# A helical minibinder against a putative Entamoeba nuclear movement protein

The starting design is a 66-residue minibinder that lays two helices against a putative nuclear movement protein from Entamoeba, or possibly one domain of it.

Target: MTRDPINNGAVYEKYKFTQTLNEVTVTVTYPSPIKGKDVNCKITNDELFLQIKGETFINGKLSKLVKKNDCCWTIEDKTTVVIDLAKQKTMDWWSCVIIGDEEIDTKKIKAETVGDVNELDGDTKELVQKMMFDQHQKELGLPTSDEIDKMKAFEKFKTQHPEMDFSNAKMMN

Starting binder: SLRELRIEYRYLLEMIKEGVKEYKSSPDSDPEERERIYNRIVELAILAMDVARKIRIEERKEKQNQ

The binder's first helix runs along the target's Glu119–Leu120 loop and onto the helix bearing Thr124, Leu127 and Met131. Its second helix starts beside the target's Met131 and Met132, passes the loops holding Met91, Asn22 and Gly115, and reaches strands where binder arginines pair with the target's Glu23 and Asp84.

All structures here, and all calls on whether binding rises, falls or holds, are computed rather than measured. Each variant is built on the best design so far, the parent, and compared with it.

## The target's Glu23 and its Met131 helix

If Arg53His is introduced, the predicted verdict for binding is no change. The binder's Arg53, on the second helix, lies against the target's Glu23 and hydrogen bonds to the backbone of Asp70. Histidine keeps both interactions, adds a hydrogen bond to Glu23 and touches the target's Ala86. The extra contacts bring no evident benefit, and arginine stays.

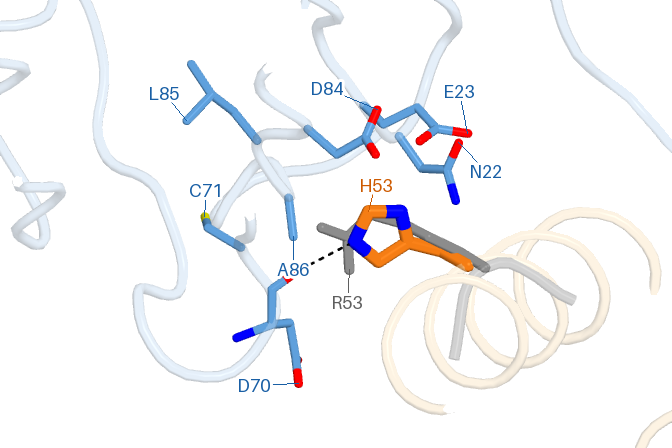
Arg53His near the target's Glu23, Asp70 and Ala86, with the old side chain gray, the new one orange and target residues blue. The close-ups each come from a single predicted structure, whose polar contacts are dashed; a bond that most other predictions lack is treated as absent in the text.

After Tyr23Glu, the binder is expected to bind more loosely. Its Tyr23, on the first helix, rests on the target's Met131, and glutamate still reaches that residue. The likely difference is the kind of contact: an aromatic ring is a good partner for methionine, while a carboxylate is costly to shield from water. The parent keeps tyrosine.

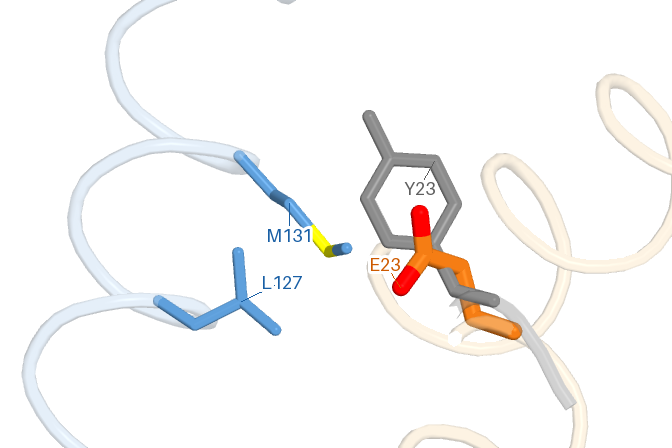
Tyr23Glu with the target's Leu127 and Met131.

Next is Ile41Phe, predicted to be looser than the parent. The binder's Ile41 meets the target's Met131 from the second helix. Phenylalanine touches both Met131 and Val128, but the neighboring binder residue Val42 loses the target's Met132 and Gln135. The ring may be too bulky to let the helices sit closely, and it is dropped.

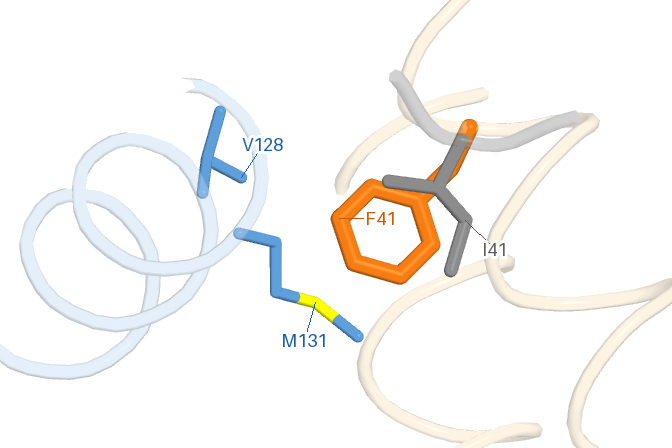
Ile41Phe with the target's Val128 and Met131.

Carrying Ser25Ala, the binder is modelled to attach about as firmly as before. Neither side chain at this first-helix position makes a steady contact with the target. Alanine generally favors helices more than serine does, but no advantage shows here, so serine remains.

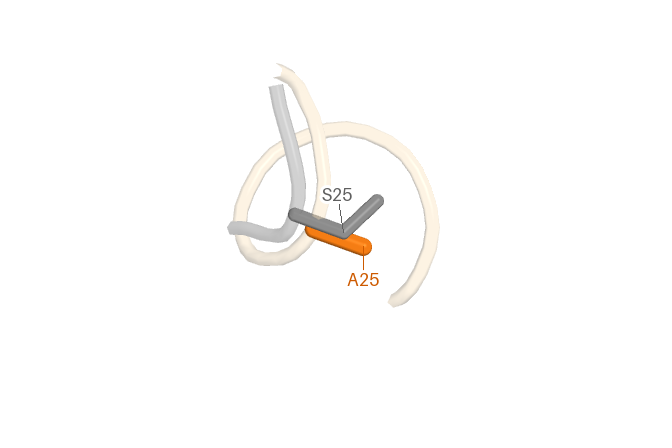
Ser25Ala, with no target residue close enough to draw.

If Tyr38Ser is introduced, the prediction is improved binding. The binder's Tyr38, early in the second helix, touches the target's Met131 and hydrogen bonds to its backbone. Serine gives up that bond but keeps the contact, and the binder's Ile41 now also reaches the target's Val128. Removing the large ring plausibly lets the helices settle together. This variant becomes the parent.

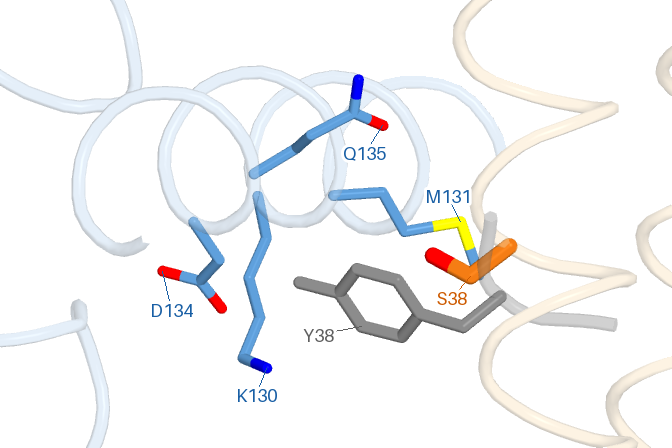
Tyr38Ser with the target's Lys130, Met131, Asp134 and Gln135.

## The strands around Thr74 and the edge at Gln135

After Lys61Leu, the binder is predicted to bind tighter. Its Lys61, near the end of the second helix, has no steady partner, whereas leucine settles onto the target's Thr74, whose methyl group offers some nonpolar surface. The binder's Ile57 also gains contact with the target's Asp84, and its Gln64 hydrogen bonds to the backbone of the target's Ile75. Leucine seems to anchor this end of the helix, and it joins Ser38 in the parent.

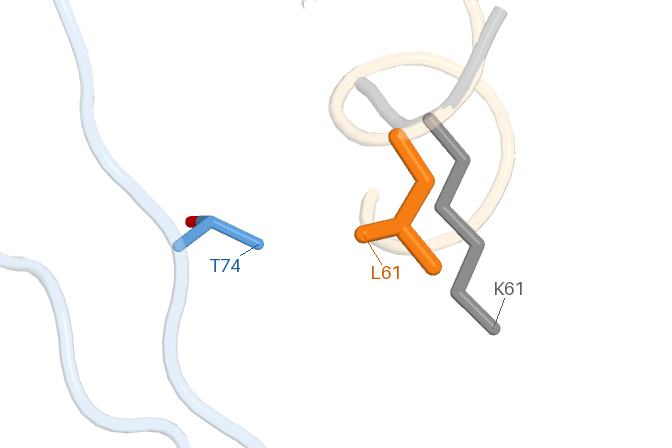
Lys61Leu with the target's Thr74.

Asn39Ser comes out probably indistinguishable from the parent in predicted binding. Both side chains at this second-helix position only graze the target's Gln135. A salt bridge appears between the binder's Glu35 and the target's Lys138, but exposed charge pairs often contribute little. Asparagine is retained.

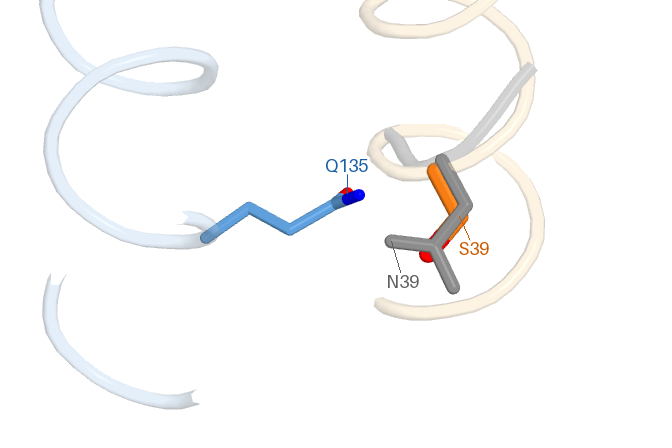
Asn39Ser with the target's Gln135.

Carrying Arg53His, now alongside Ser38 and Leu61, the binder is expected to attach less firmly. Histidine makes the same local contacts as before, with the target's Glu23, Asp70 and Ala86. Farther along, however, the binder's Arg60 stops resting on the target's Glu76, and the bond from its Gln64 to the target's Ile75 disappears. The binder's Met49 also trades packing on the target's Asn22 for a backbone hydrogen bond.

The shorter side chain may shift the helix and disturb the anchoring that came with Leu61. A replacement that is neutral in one parent can thus be costly in another, and Arg53 stays.

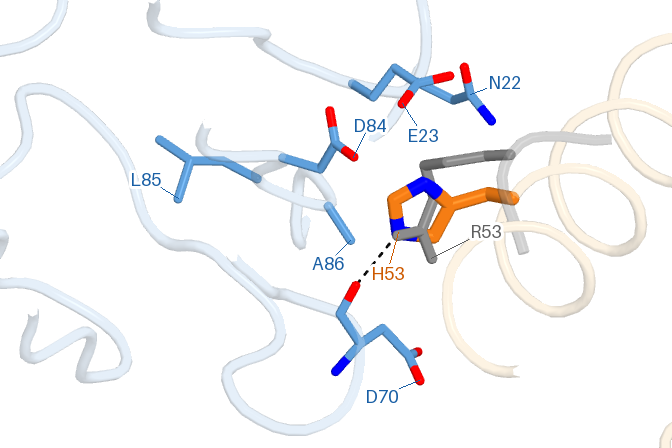
Arg53His with the target's Asn22, Glu23, Asp70, Asp84 and Ala86.

## From the target's Val128 across its loops to Ile75

If Ile41His is introduced, the computed verdict is a large impairment. Isoleucine now sits on the target's Val128 and Met131, while histidine hardly reaches Met131 and loses Val128. The binder's Ser38 also comes off Met131, although its Val20 gains the target's Leu127. Since both a nonpolar and a polar ring fare worse here, the site appears to prefer a compact aliphatic side chain. Ile41 is kept.

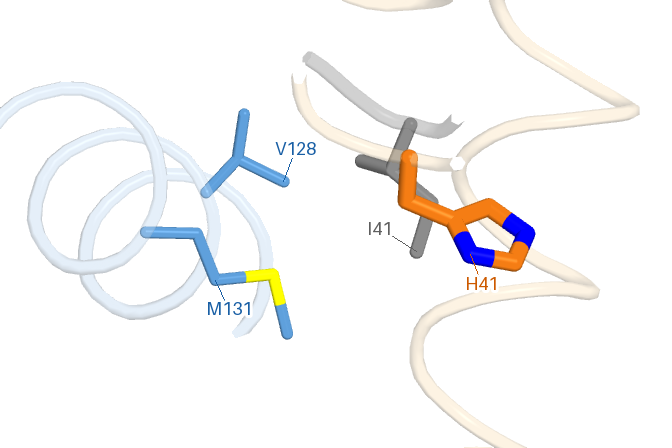
Ile41His with the target's Val128 and Met131.

After Met49Asn, the binder is predicted to bind far more loosely. Its Met49, midway along the second helix, fits among the target's Asn22, Gly115 and Met132. Asparagine keeps Gly115 and adds contact with Asp116, including a hydrogen bond to its backbone, but gives up Asn22 and Met132. A backbone hydrogen bond also forms between the binder's Ile46 and the target's Asn22. These polar gains apparently cannot replace the nonpolar packing, so methionine remains.

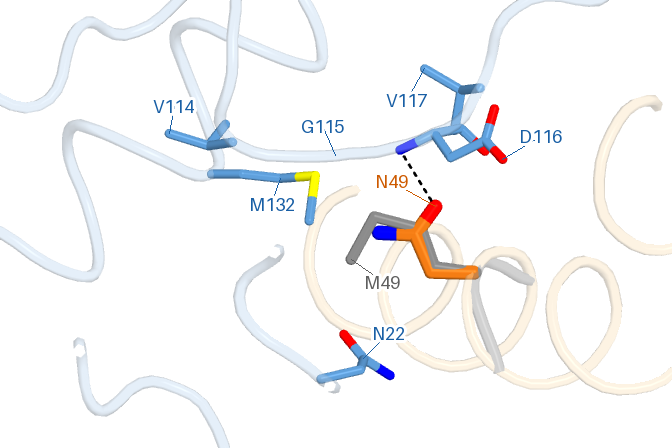
Met49Asn with the target's Asn22, Gly115, Asp116 and Met132.

With Gln64Phe, predicted binding is about level with the parent. Near the binder's C-terminus, glutamine hydrogen bonds to the backbone of the target's Ile75, and phenylalanine leans on that residue instead. One modest interaction seems to substitute for another, and the parent keeps glutamine.

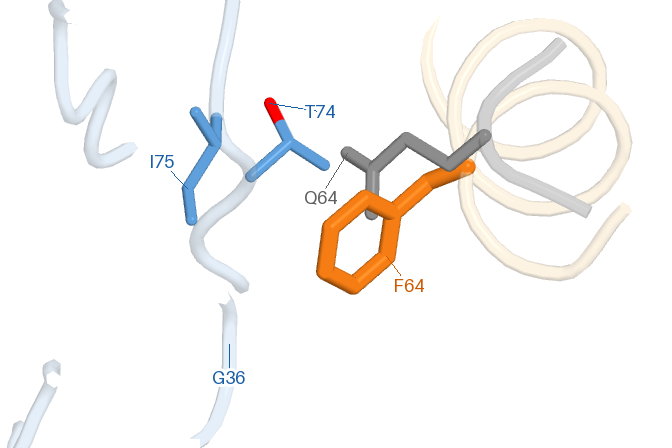
Gln64Phe with the target's Gly36, Thr74 and Ile75.

Carrying Met49Lys, the binder is modelled to attach less firmly. Lysine leaves all of methionine's partners for the target's Thr113 and Val114, hydrogen bonding to the Thr113 backbone. The binder's Ala45 loses the target's Met132, and its Arg53 loses the bond to the target's Asp70, though the peripheral salt bridge to the target's Lys138 reappears. Lysine has the length, but its charged tip presumably avoids the nonpolar site. It is not carried forward.

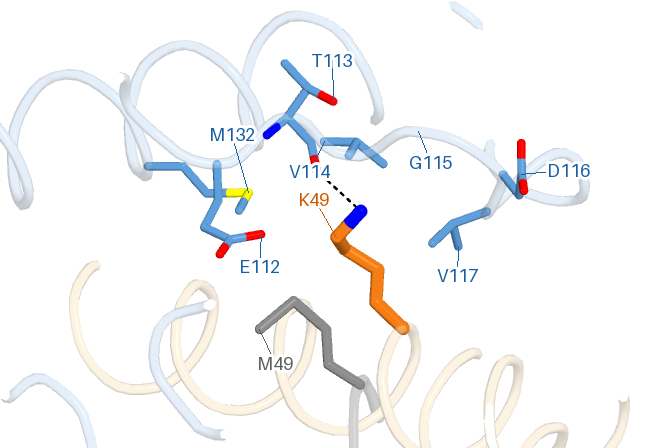
Met49Lys with the target's Thr113, Val114, Gly115 and Met132.

## The target's Leu120, Cys72 and Met91

If Lys17Glu is introduced, binding is predicted to be essentially unchanged. Both side chains at this first-helix position lie against the target's Leu120. Tolerance of a charge reversal suggests that the contact uses the hydrocarbon stem of the side chain rather than its tip. Lysine stays.

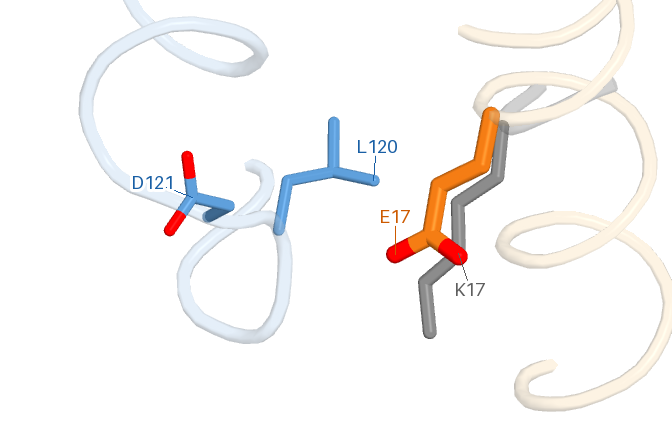
Lys17Glu with the target's Leu120 and Asp121.

After Ile57Leu, the binder is expected to bind more loosely. Its Ile57, on the second helix, spans the target's Cys72 and Asp84, whereas leucine keeps only Cys72. A backbone hydrogen bond appears between the binder's Met49 and the target's Asn22, without rescuing the variant. The two side chains are isomers, so the position of the branch probably matters to the fit. Isoleucine is retained.

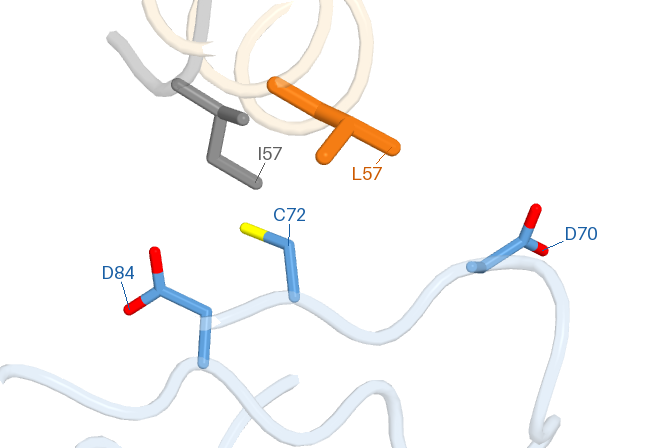
Ile57Leu with the target's Asp70, Cys72 and Asp84.

Ile46Met is computed to be tighter than the parent. From the second helix, the binder's Ile46 touches the target's Met91, and methionine keeps that contact while extending to the target's Leu21. A longer, flexible nonpolar side chain seems well suited to bridging these two loops. Met46 joins Ser38 and Leu61 in the new parent.

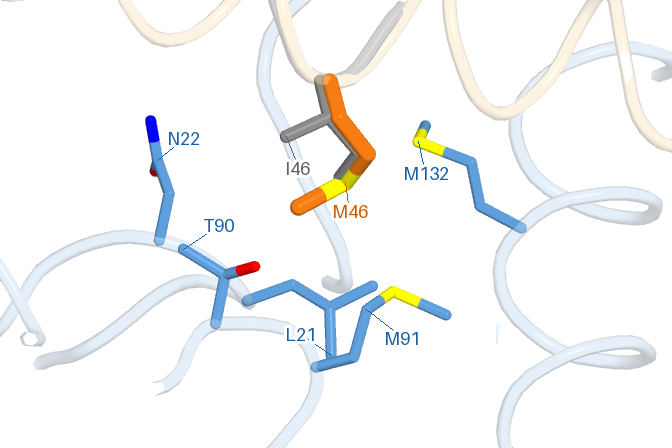
Ile46Met with the target's Leu21, Asn22, Thr90, Met91 and Met132.

## The target's Thr74, Leu127 and Gly115 loop

Carrying Leu61Glu, the binder is predicted to attach less firmly. Glutamate has no steady contact where leucine covered the target's Thr74. The binder's Ile57, Arg60 and Gln64 also lose contacts with the target's Asp84, Glu76 and Ile75, respectively. Neither lysine nor glutamate engages here, which suggests that leucine's nonpolar character matters more than any charge. Leu61 stays.

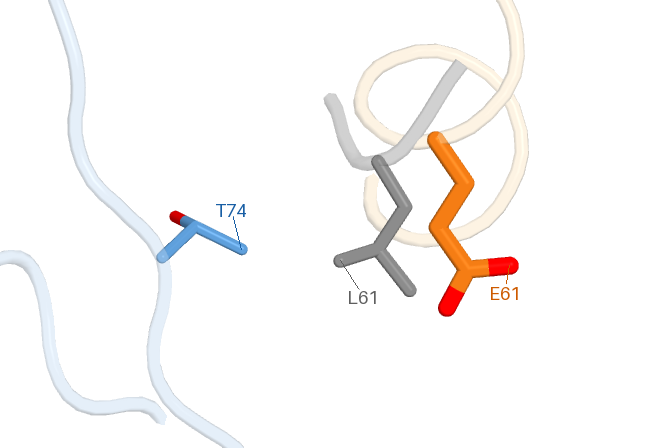
Leu61Glu with the target's Thr74.

If Lys24Phe is introduced, the predicted verdict is impairment. The binder's Lys24, on the first helix, only brushes the target's Leu127, and phenylalanine makes full contact with it. But the binder's Tyr23 loses Leu127, and its Val20 moves from the target's Thr124 to Leu127. The ring may be displacing useful packing rather than adding to it, so lysine is kept.

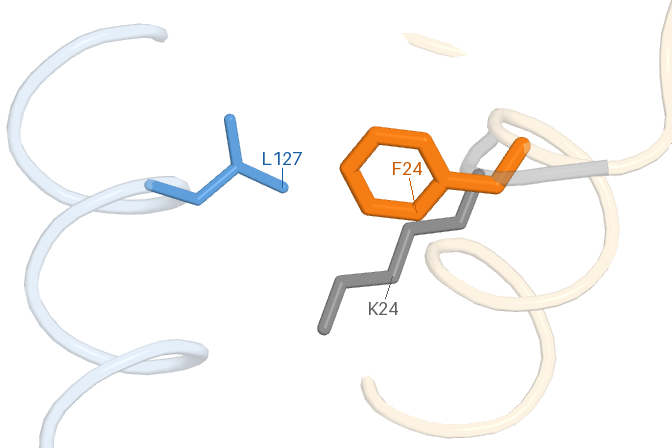
Lys24Phe with the target's Leu127.

After Met49Leu, the binder is expected to bind much as before. Leucine keeps the target's Gly115 and Met132, adds Asp116 and Val117, and meets Asn22 through a backbone hydrogen bond instead of packing. The binder's Tyr9 trades its contact with the target's Glu119 for a bond to the Asn118 backbone. Unlike asparagine and lysine, leucine is nonpolar and still reaches Met132, which probably explains why it is tolerated. The parent keeps methionine.

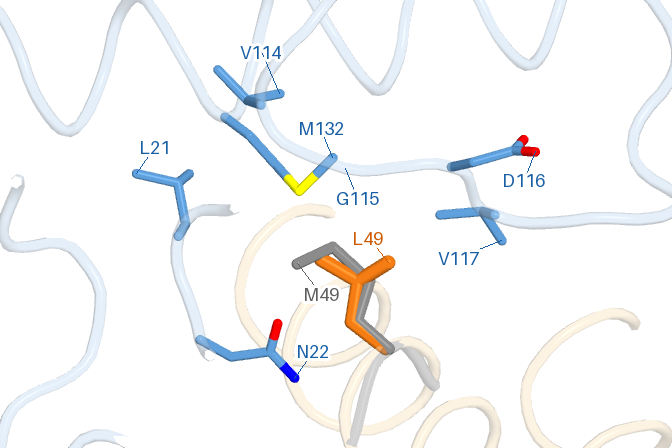
Met49Leu with the target's Asn22, Gly115, Asp116, Val117 and Met132.

## The resulting interface

The best design overall carries Tyr38Ser, Ile46Met and Lys61Leu. It is predicted to bind far better than the starting design, and its interface is modelled with confidence.

Final binder: SLRELRIEYRYLLEMIKEGVKEYKSSPDSDPEERERISNRIVELAMLAMDVARKIRIEERLEKQNQ

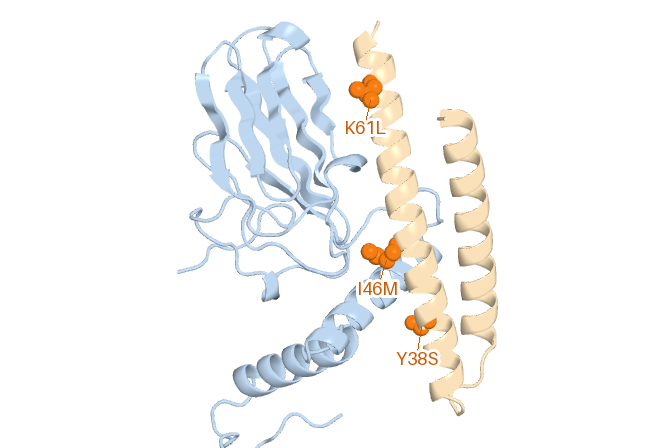
The whole final complex, with the target pale blue, the binder pale orange and the side chains that differ from the start as orange spheres.

Against the target's Met131 helix, the predictions favor carefully sized side chains: isoleucine at binder position 41, tyrosine over glutamate at 23, and a small serine over tyrosine at 38. Among the loops, they favor methionine at binder position 46 to reach Leu21 and Met91, and methionine or leucine at 49 to meet Gly115 and Met132.

On the strands, the favored binder residues are Arg53 by the target's Glu23 and Asp70, Ile57 over Cys72 and Asp84, and Leu61 on Thr74. The binder's Arg56 and Arg60 supply salt bridges, and its Tyr9, Leu13 and Ile16 cover the target's Glu119–Leu120 loop, though none of these was varied. Binder positions 17, 25, 39 and 64 tolerate the replacements tried.

The predictions argue against rings at binder position 41, phenylalanine at 24, polar or charged side chains at 49, leucine at 57 and charge at 61. They favor nonpolar contacts that leave neighboring packing intact, while an extra hydrogen bond or exposed salt bridge is no guarantee of a gain.